The site on this target, a Knr4/Smi1-like domain-containing protein from Alphaproteobacteria, poses a problem of mixed chemistry. Acidic side chains lie among aromatic rings, small polar groups and glycine-rich stretches of backbone, and a binder must cover them all while paying for the water it displaces. All structures and binding effects here are model predictions, which experiments might not bear out.

The target sequence is: MLEGRDWYAVSGATAEALTQLRMVAPESLPARYLNLLAFSDGGEGPLAVQPYNLCLDSAMTVAETINSENNGQADLQGFLIFGSNGGGEYLAFDTREEAPWPVVVIDMVAGGNSASVIAPDFDAFYDRIGFEAEVA

The starting binder, a nanobody numbered sequentially along its chain, is: QVQLVESGGGLVQAGGTLKLSCAASGSISEFISMAWYRQAPGKQRELVASILRFGFTNYADSVKGRFTISKDNAENTLYLRMNSLKPEDTAVYYCKALGYGLGRYYHYWGQGTQVTVSS

Trial 1 makes the swap F56E in the binder's CDR2. Phe56 rests against the target's Asp6, Glu44 and Pro46, and its backbone hydrogen-bonds to Glu44. The predicted effect on binding is a large impairment, so the starting design stays. The variant cannot be placed reliably on the target, probably because a carboxylate replaces a ring between acidic side chains.

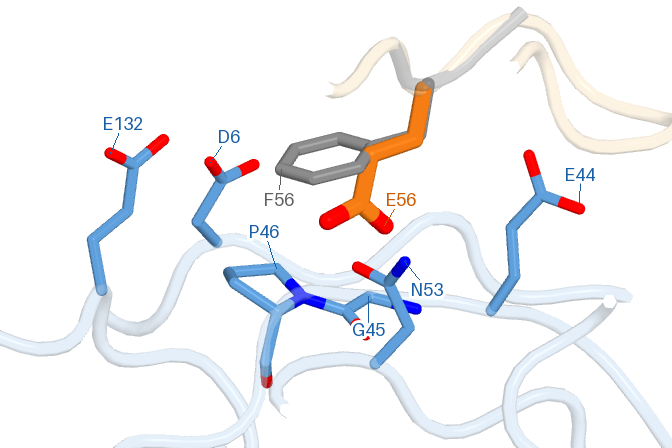
F56E is laid onto the earlier pose near target Asp6, Glu44 and Pro46, with the old side chain gray, the new one orange and target residues blue. Throughout, dashed lines are the polar contacts of just the one model drawn; only those that persist from model to model count as bonds in the text.

Trial 2 tests L52K, also in CDR2, where the leucine contacts target Glu44, Asn53 and Cys55. Following this swap, the modelled complex shows severely impaired binding, and the swap is dropped. No dependable binding geometry emerges. Although Glu44 offers an opposite charge, the spot seems to need leucine's branched, nonpolar bulk.

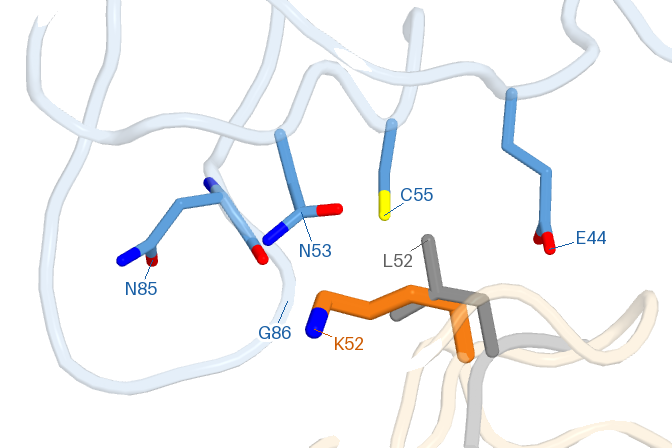
L52K is shown with target Glu44, Asn53 and Cys55.

Trial 3 introduces L98N in CDR3, replacing a leucine that lies against target Gly86 and Met108. With L98N, the binder is predicted to hold the target far less tightly, and leucine stays. The variant's position is uncertain, but an amide is plausibly a poor partner for methionine's nonpolar side chain.

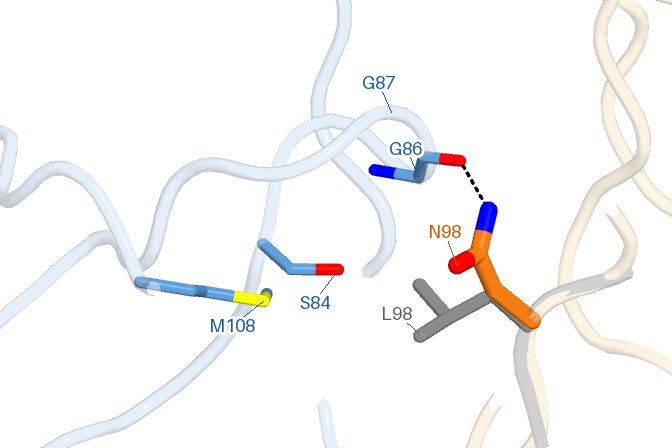
L98N is shown with target Gly86 and Met108.

Trial 4 makes Y105R in CDR3. Tyr105 hydrogen-bonds to the target's Asp57 and leans on its Tyr90 and Met108. Given this swap, the binder is expected to bind much worse, so it is not kept. No arrangement is well defined. Arginine could in principle pair with Asp57, but that apparently cannot make up for the lost ring.

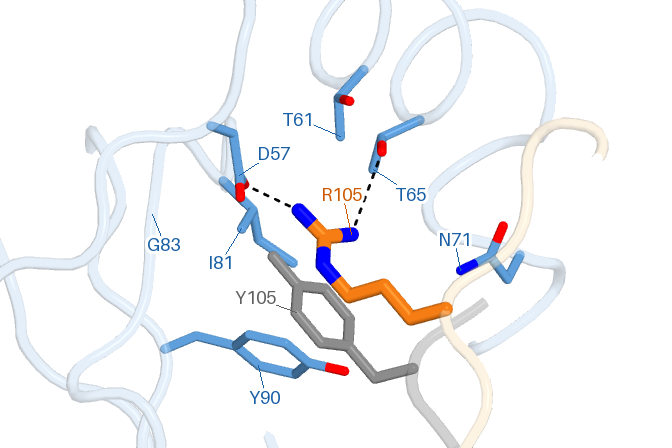
Y105R is shown with target Asp57, Ile81 and Tyr90.

Trial 5 tries Y105I, replacing the same tyrosine beside target Asp57, Tyr90 and Met108. Carrying Y105I, the computed complex appears far less stable than the best design so far, which stands. Again the binder has no settled placement. Nonpolar character alone seems insufficient, since isoleucine lacks tyrosine's reach, flat face and hydroxyl.

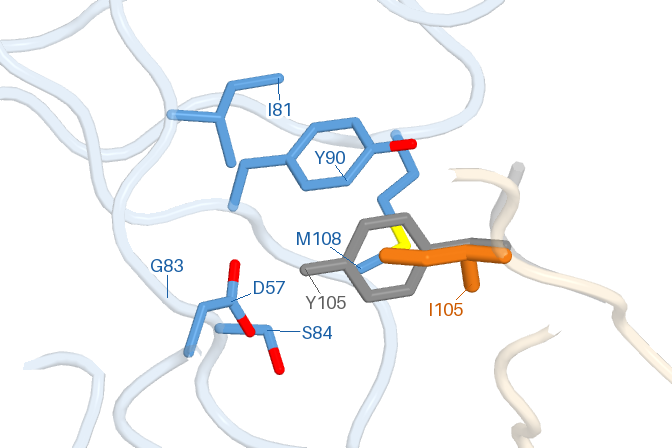
Y105I is shown with target Asp57, Tyr90 and Met108.

Trial 6 combines F54G/Y105W. In CDR2, Phe54 covers target Tyr8, Val10, Gly43 and Glu44, with a backbone hydrogen bond to Glu44, while Tyr105 has the contacts just described. With both swaps, the modelled complex seems much more loosely bound, and neither is kept. No trustworthy structure results. Glycine removes a broad contact and tryptophan may not fit tyrosine's space, but their effects cannot be separated.

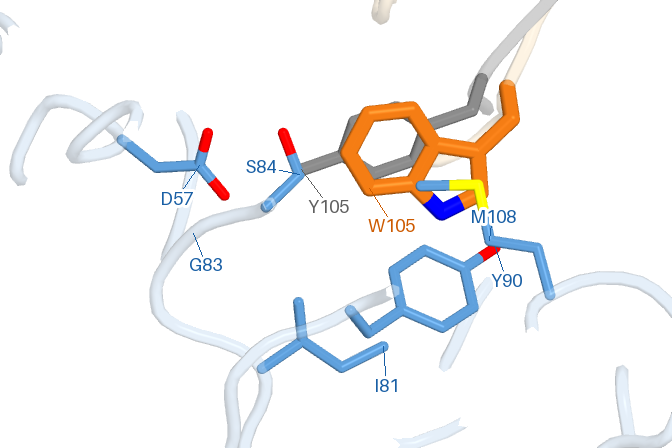
Y105W is laid onto the earlier pose near target Asp57, Tyr90 and Met108.

Trial 7 pairs I32Q/L102N. Ile32 in CDR1 touches target Cys55, and Leu102 in CDR3 only grazes Glu64 and Asn71. The prediction is a clear impairment, so the pair is set aside. Gln32 keeps the Cys55 contact and hydrogen-bonds to Asp57 and Ser84, Asn102 finds no lasting partner, and the binder's Gly103 gains a backbone hydrogen bond to Asn71. These gains do not explain the result; burying a polar amide may cost more than its bonds return.

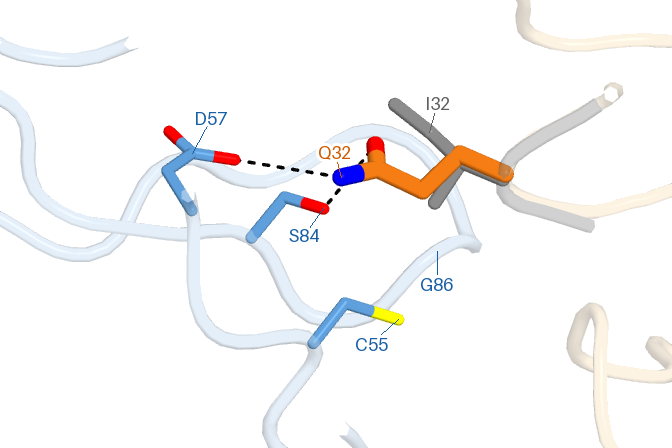
I32Q is shown with target Cys55, Asp57 and Ser84.

Trial 8 makes N58S/L98N. Asn58 in CDR2 hydrogen-bonds to target Asn53, and Leu98 meets Gly86 and Met108. Following these swaps, predicted binding is greatly impaired, and both are dropped. The binder cannot be located with confidence. Since L98N does this alone, the trial says little about serine at position 58.

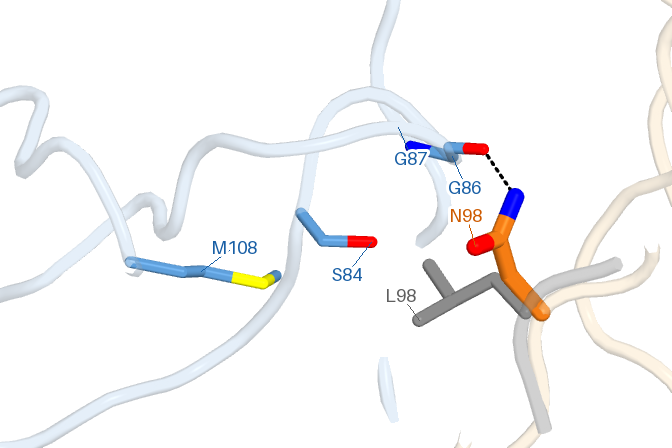
L98N is shown with target Ser84, Gly86 and Met108.

Trial 9 tests R53K/R104F. Arg53 in CDR2 hydrogen-bonds through its backbone to target Glu44, while Arg104 in CDR3 touches and hydrogen-bonds to Asn71. With this pair, the modelled binder appears to bind more tightly and becomes the best design so far. Lys53 preserves the backbone bond. Phe104 lies against Asn71 and bonds to it through the backbone, and the binder's Tyr100 gains a hydrogen bond to the backbone of Thr65. A ring may cover Asn71 more economically than a flexible, charged arginine, though neither swap is tested alone.

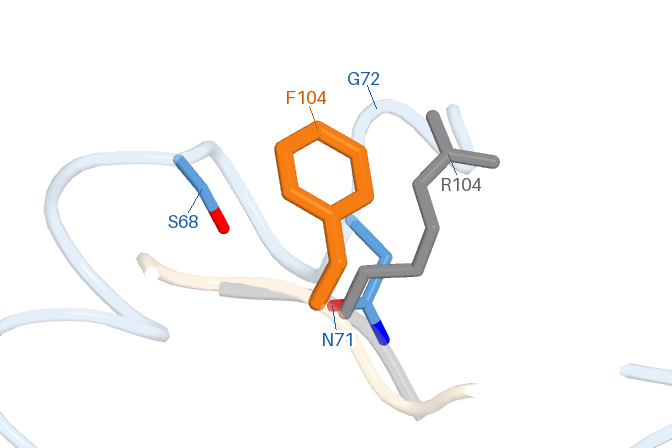
R104F is shown with target Ser68, Asn71 and Gly72.

Trial 10 introduces L52R/G55D. Leu52 still contacts target Glu44, Asn53 and Cys55, and the backbone of Gly55 in CDR2 hydrogen-bonds to Glu44. Given these swaps, the binder is expected to bind far worse, and neither is carried forward. Its placement is unresolved. Arginine may share lysine's difficulty at position 52, while aspartate could repel Glu44 or strain the turn; either might suffice.

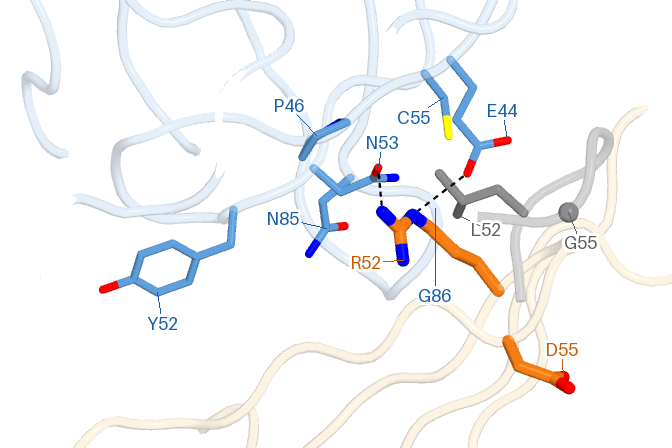
L52R/G55D is shown with target Glu44, Asn53 and Cys55.

Trial 11 makes F56D. Phe56 now touches target Asp6, Tyr8, Glu44, Gly45 and Pro46, retaining its backbone bond to Glu44. Carrying F56D, the predicted complex appears much less stable than the best design so far, so phenylalanine stays. No reliable structure is found. As with glutamate, the likely cause is lost ring contact together with negative charge in acidic surroundings.

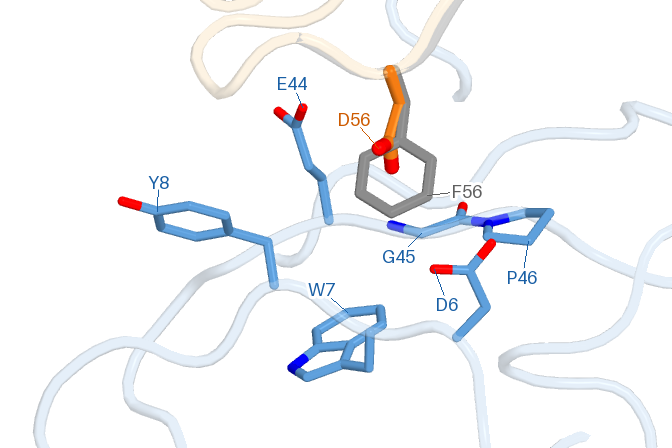
F56D is laid onto the earlier pose near target Asp6, Glu44 and Pro46.

Trial 12 combines F54W/Y105G. Phe54 retains its contacts with target Tyr8, Val10, Gly43 and Glu44, while Tyr105 bonds to Asp57 and now rests on Ile81 and Tyr90. With both swaps, the computed complex seems far more loosely bound, and the pair is discarded. The binding geometry is indeterminate. Removing the tyrosine side chain could account for this, so tryptophan at position 54 cannot be judged separately.

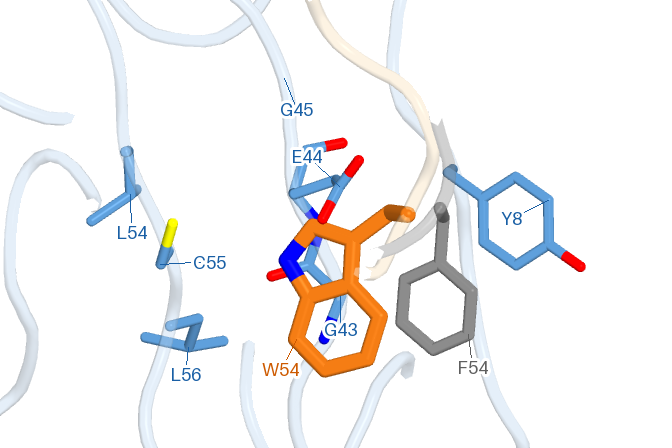
F54W is laid onto the earlier pose near target Tyr8, Gly43 and Glu44.

Trial 13 tests Y100F in CDR3. Tyr100 lies on a target helix at Thr61, hydrogen-bonding to the backbones of Thr61 and Thr65 and to the Thr65 side chain. The computed outcome is a clear impairment, and tyrosine is retained. Phe100 touches Thr61 and Glu64, and the binder's Gly103 gains a backbone bond to Glu64. This apparently does not repay the loss of a well-engaged hydroxyl.

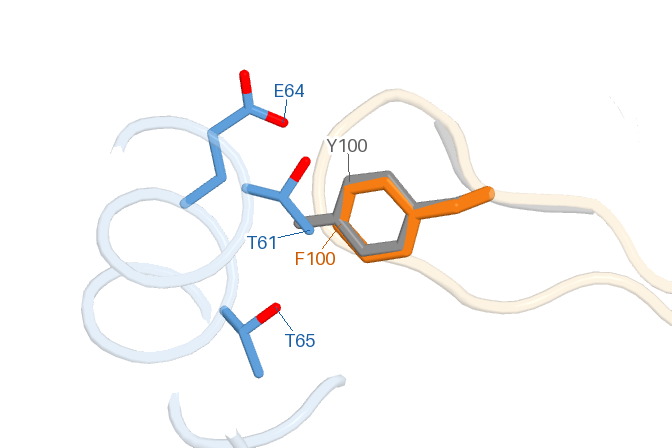
Y100F is shown with target Thr61, Glu64 and Thr65.

Trial 14 makes L98F, replacing the leucine against target Gly86 and Met108. Following L98F, the modelled complex shows improved binding, and this becomes the best design so far. Phe98 contacts Met108, and its larger nonpolar face probably suits methionine, consistent with the result for asparagine. Elsewhere, the binder's Tyr37 gains a hydrogen bond to the Gly87 backbone, and its Gly103 a backbone bond to Asn71. Tyr100 gives up its hydrogen bonds to Thr61 and Thr65 and bonds to Glu64 instead.

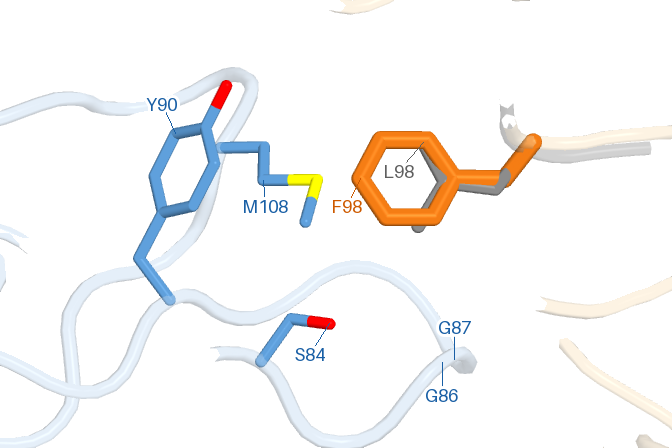
L98F is shown with target Gly86, Tyr90 and Met108.

Trial 15 pairs L52A/N58D. Leu52 sits against target Glu44, Asn53 and Cys55, whereas Asn58 now only brushes Tyr52 and Asn53. With these swaps, the binder is predicted to bind less tightly, and both are dropped. Ala52 scarcely reaches Glu44 and Cys55, and Asp58 just skims Pro51, although the binder's Phe98 gains contact with Tyr90. Lost bulk at position 52 is a plausible cause, but the added negative charge may contribute.

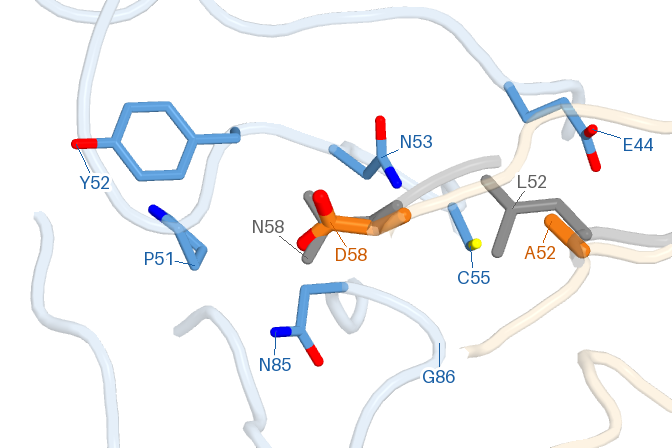
L52A/N58D is shown with target Glu44, Pro51, Asn53 and Cys55.

Trial 16 makes Y100F in the design containing Phe98, where Tyr100 touches target Thr61 and hydrogen-bonds to Glu64. Given this swap, the binder is expected to bind better, and it becomes the best design so far. Phe100 rests on Thr61 and Glu64, and the binder's Gly103 gains a backbone bond to Glu64, just as in trial 13. The difference probably lies in what is surrendered: L98F has already pulled the hydroxyl away from Thr61 and Thr65, making it cheaper to remove.

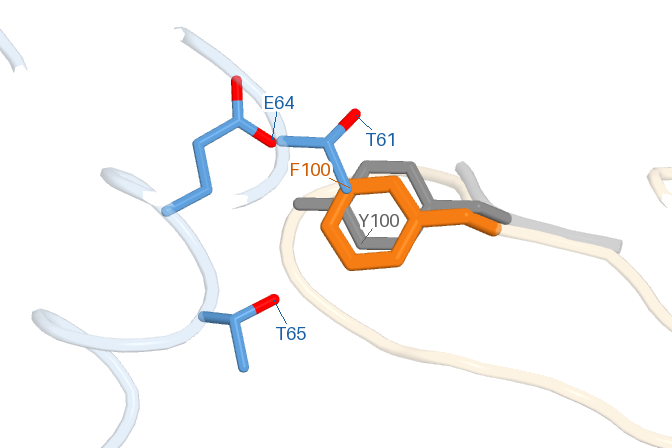
Y100F is shown with target Thr61, Glu64 and Thr65.

Trial 17 introduces S33A/K53V. Ser33 in CDR1 touches target Gly86 and hydrogen-bonds to its backbone, and the Lys53 backbone bonds to Glu44. Carrying this pair, the modelled complex appears far less stable than the best design so far, which stands. The binder sits differently, with Ala33 only grazing Val109 and Val53 only grazing Gly87. Losing the serine hydroxyl may release an anchor, or branched valine may distort CDR2.

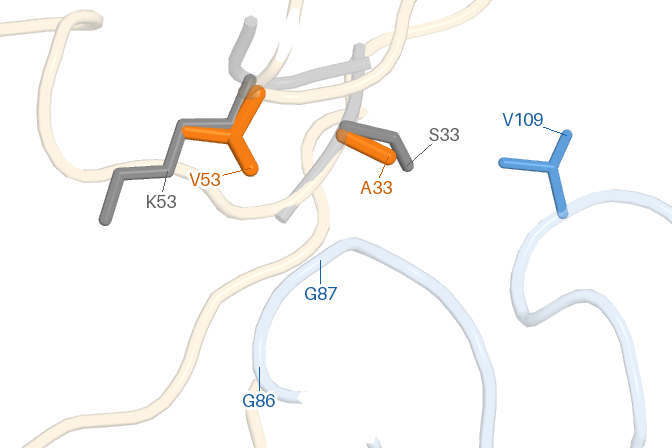
S33A/K53V is shown with target Gly86, Gly87 and Val109, the old binder laid onto the new pose.

Trial 18 tests N58W/G103A. Asn58 makes only glancing contact with target Tyr52 and Asn53, while the Gly103 backbone hydrogen-bonds to Glu64, Ser68 and Asn71. With both swaps, the predicted complex seems more tightly bound, and the pair is kept. Trp58 lies against Tyr52. Ala103 retains only the Asn71 bond, and the binder's Tyr37 loses its bond to Gly87. New aromatic contact, a stiffer CDR3 or both may outweigh those losses.

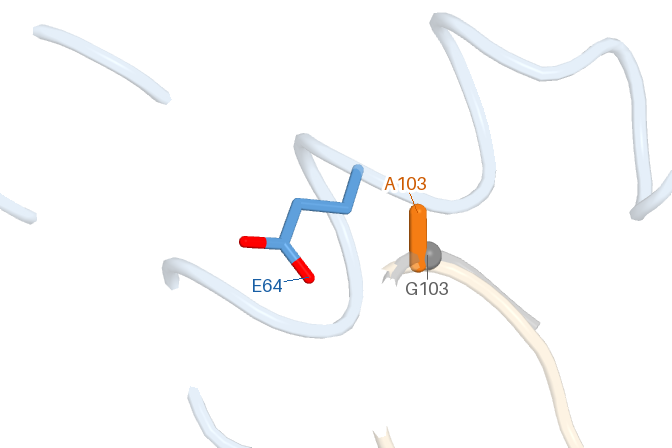
G103A is shown with target Glu64.

The best design overall carries R53K/N58W/L98F/Y100F/G103A/R104F. It is predicted to bind far better than the starting design, with a confidently modelled interface.

Its sequence is: QVQLVESGGGLVQAGGTLKLSCAASGSISEFISMAWYRQAPGKQRELVASILKFGFTWYADSVKGRFTISKDNAENTLYLRMNSLKPEDTAVYYCKAFGFGLAFYYHYWGQGTQVTVSS

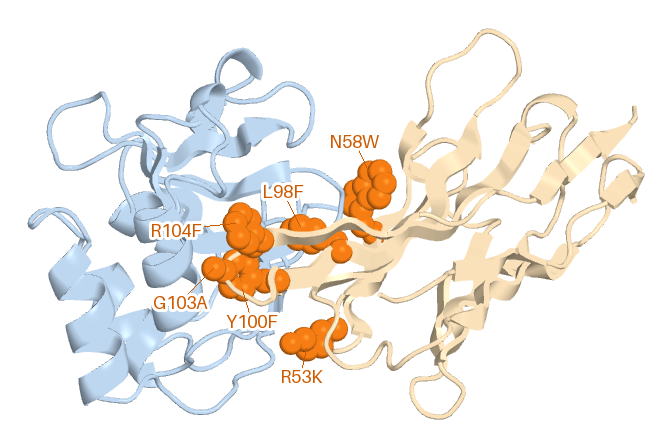
The whole final complex is shown with the target pale blue, the binder pale orange and side chains that differ from the start as orange spheres.

For this target, the predictions favor nonpolar and aromatic side chains around a set of largely backbone hydrogen bonds. In CDR2, binder residues 53 to 56 hold target Glu44 through their backbone, with leucine at 52 against Cys55, and phenylalanines at 54 against Tyr8 and Val10 and at 56 against Pro46. In CDR1, Ile32 covers Cys55 and Ser33 bonds to the Gly86 backbone. In CDR3, the predictions favor phenylalanine at 98 against Met108, and tyrosine at 105, which offers a ring to Ile81 and Tyr90 and a hydroxyl to Asp57. Position 100 prefers phenylalanine once Phe98 is present, and tyrosine before that. Trp58 against Tyr52, and Ala103 and Phe104 at Asn71, are supported only as parts of paired swaps.

The predictions argue against acids at 56, positive charge at 52, asparagine at 98, and arginine or isoleucine at 105. Despite the site's acidity, no trial adding positive charge improves predicted binding, and extra hydrogen bonds are no guarantee of a better design.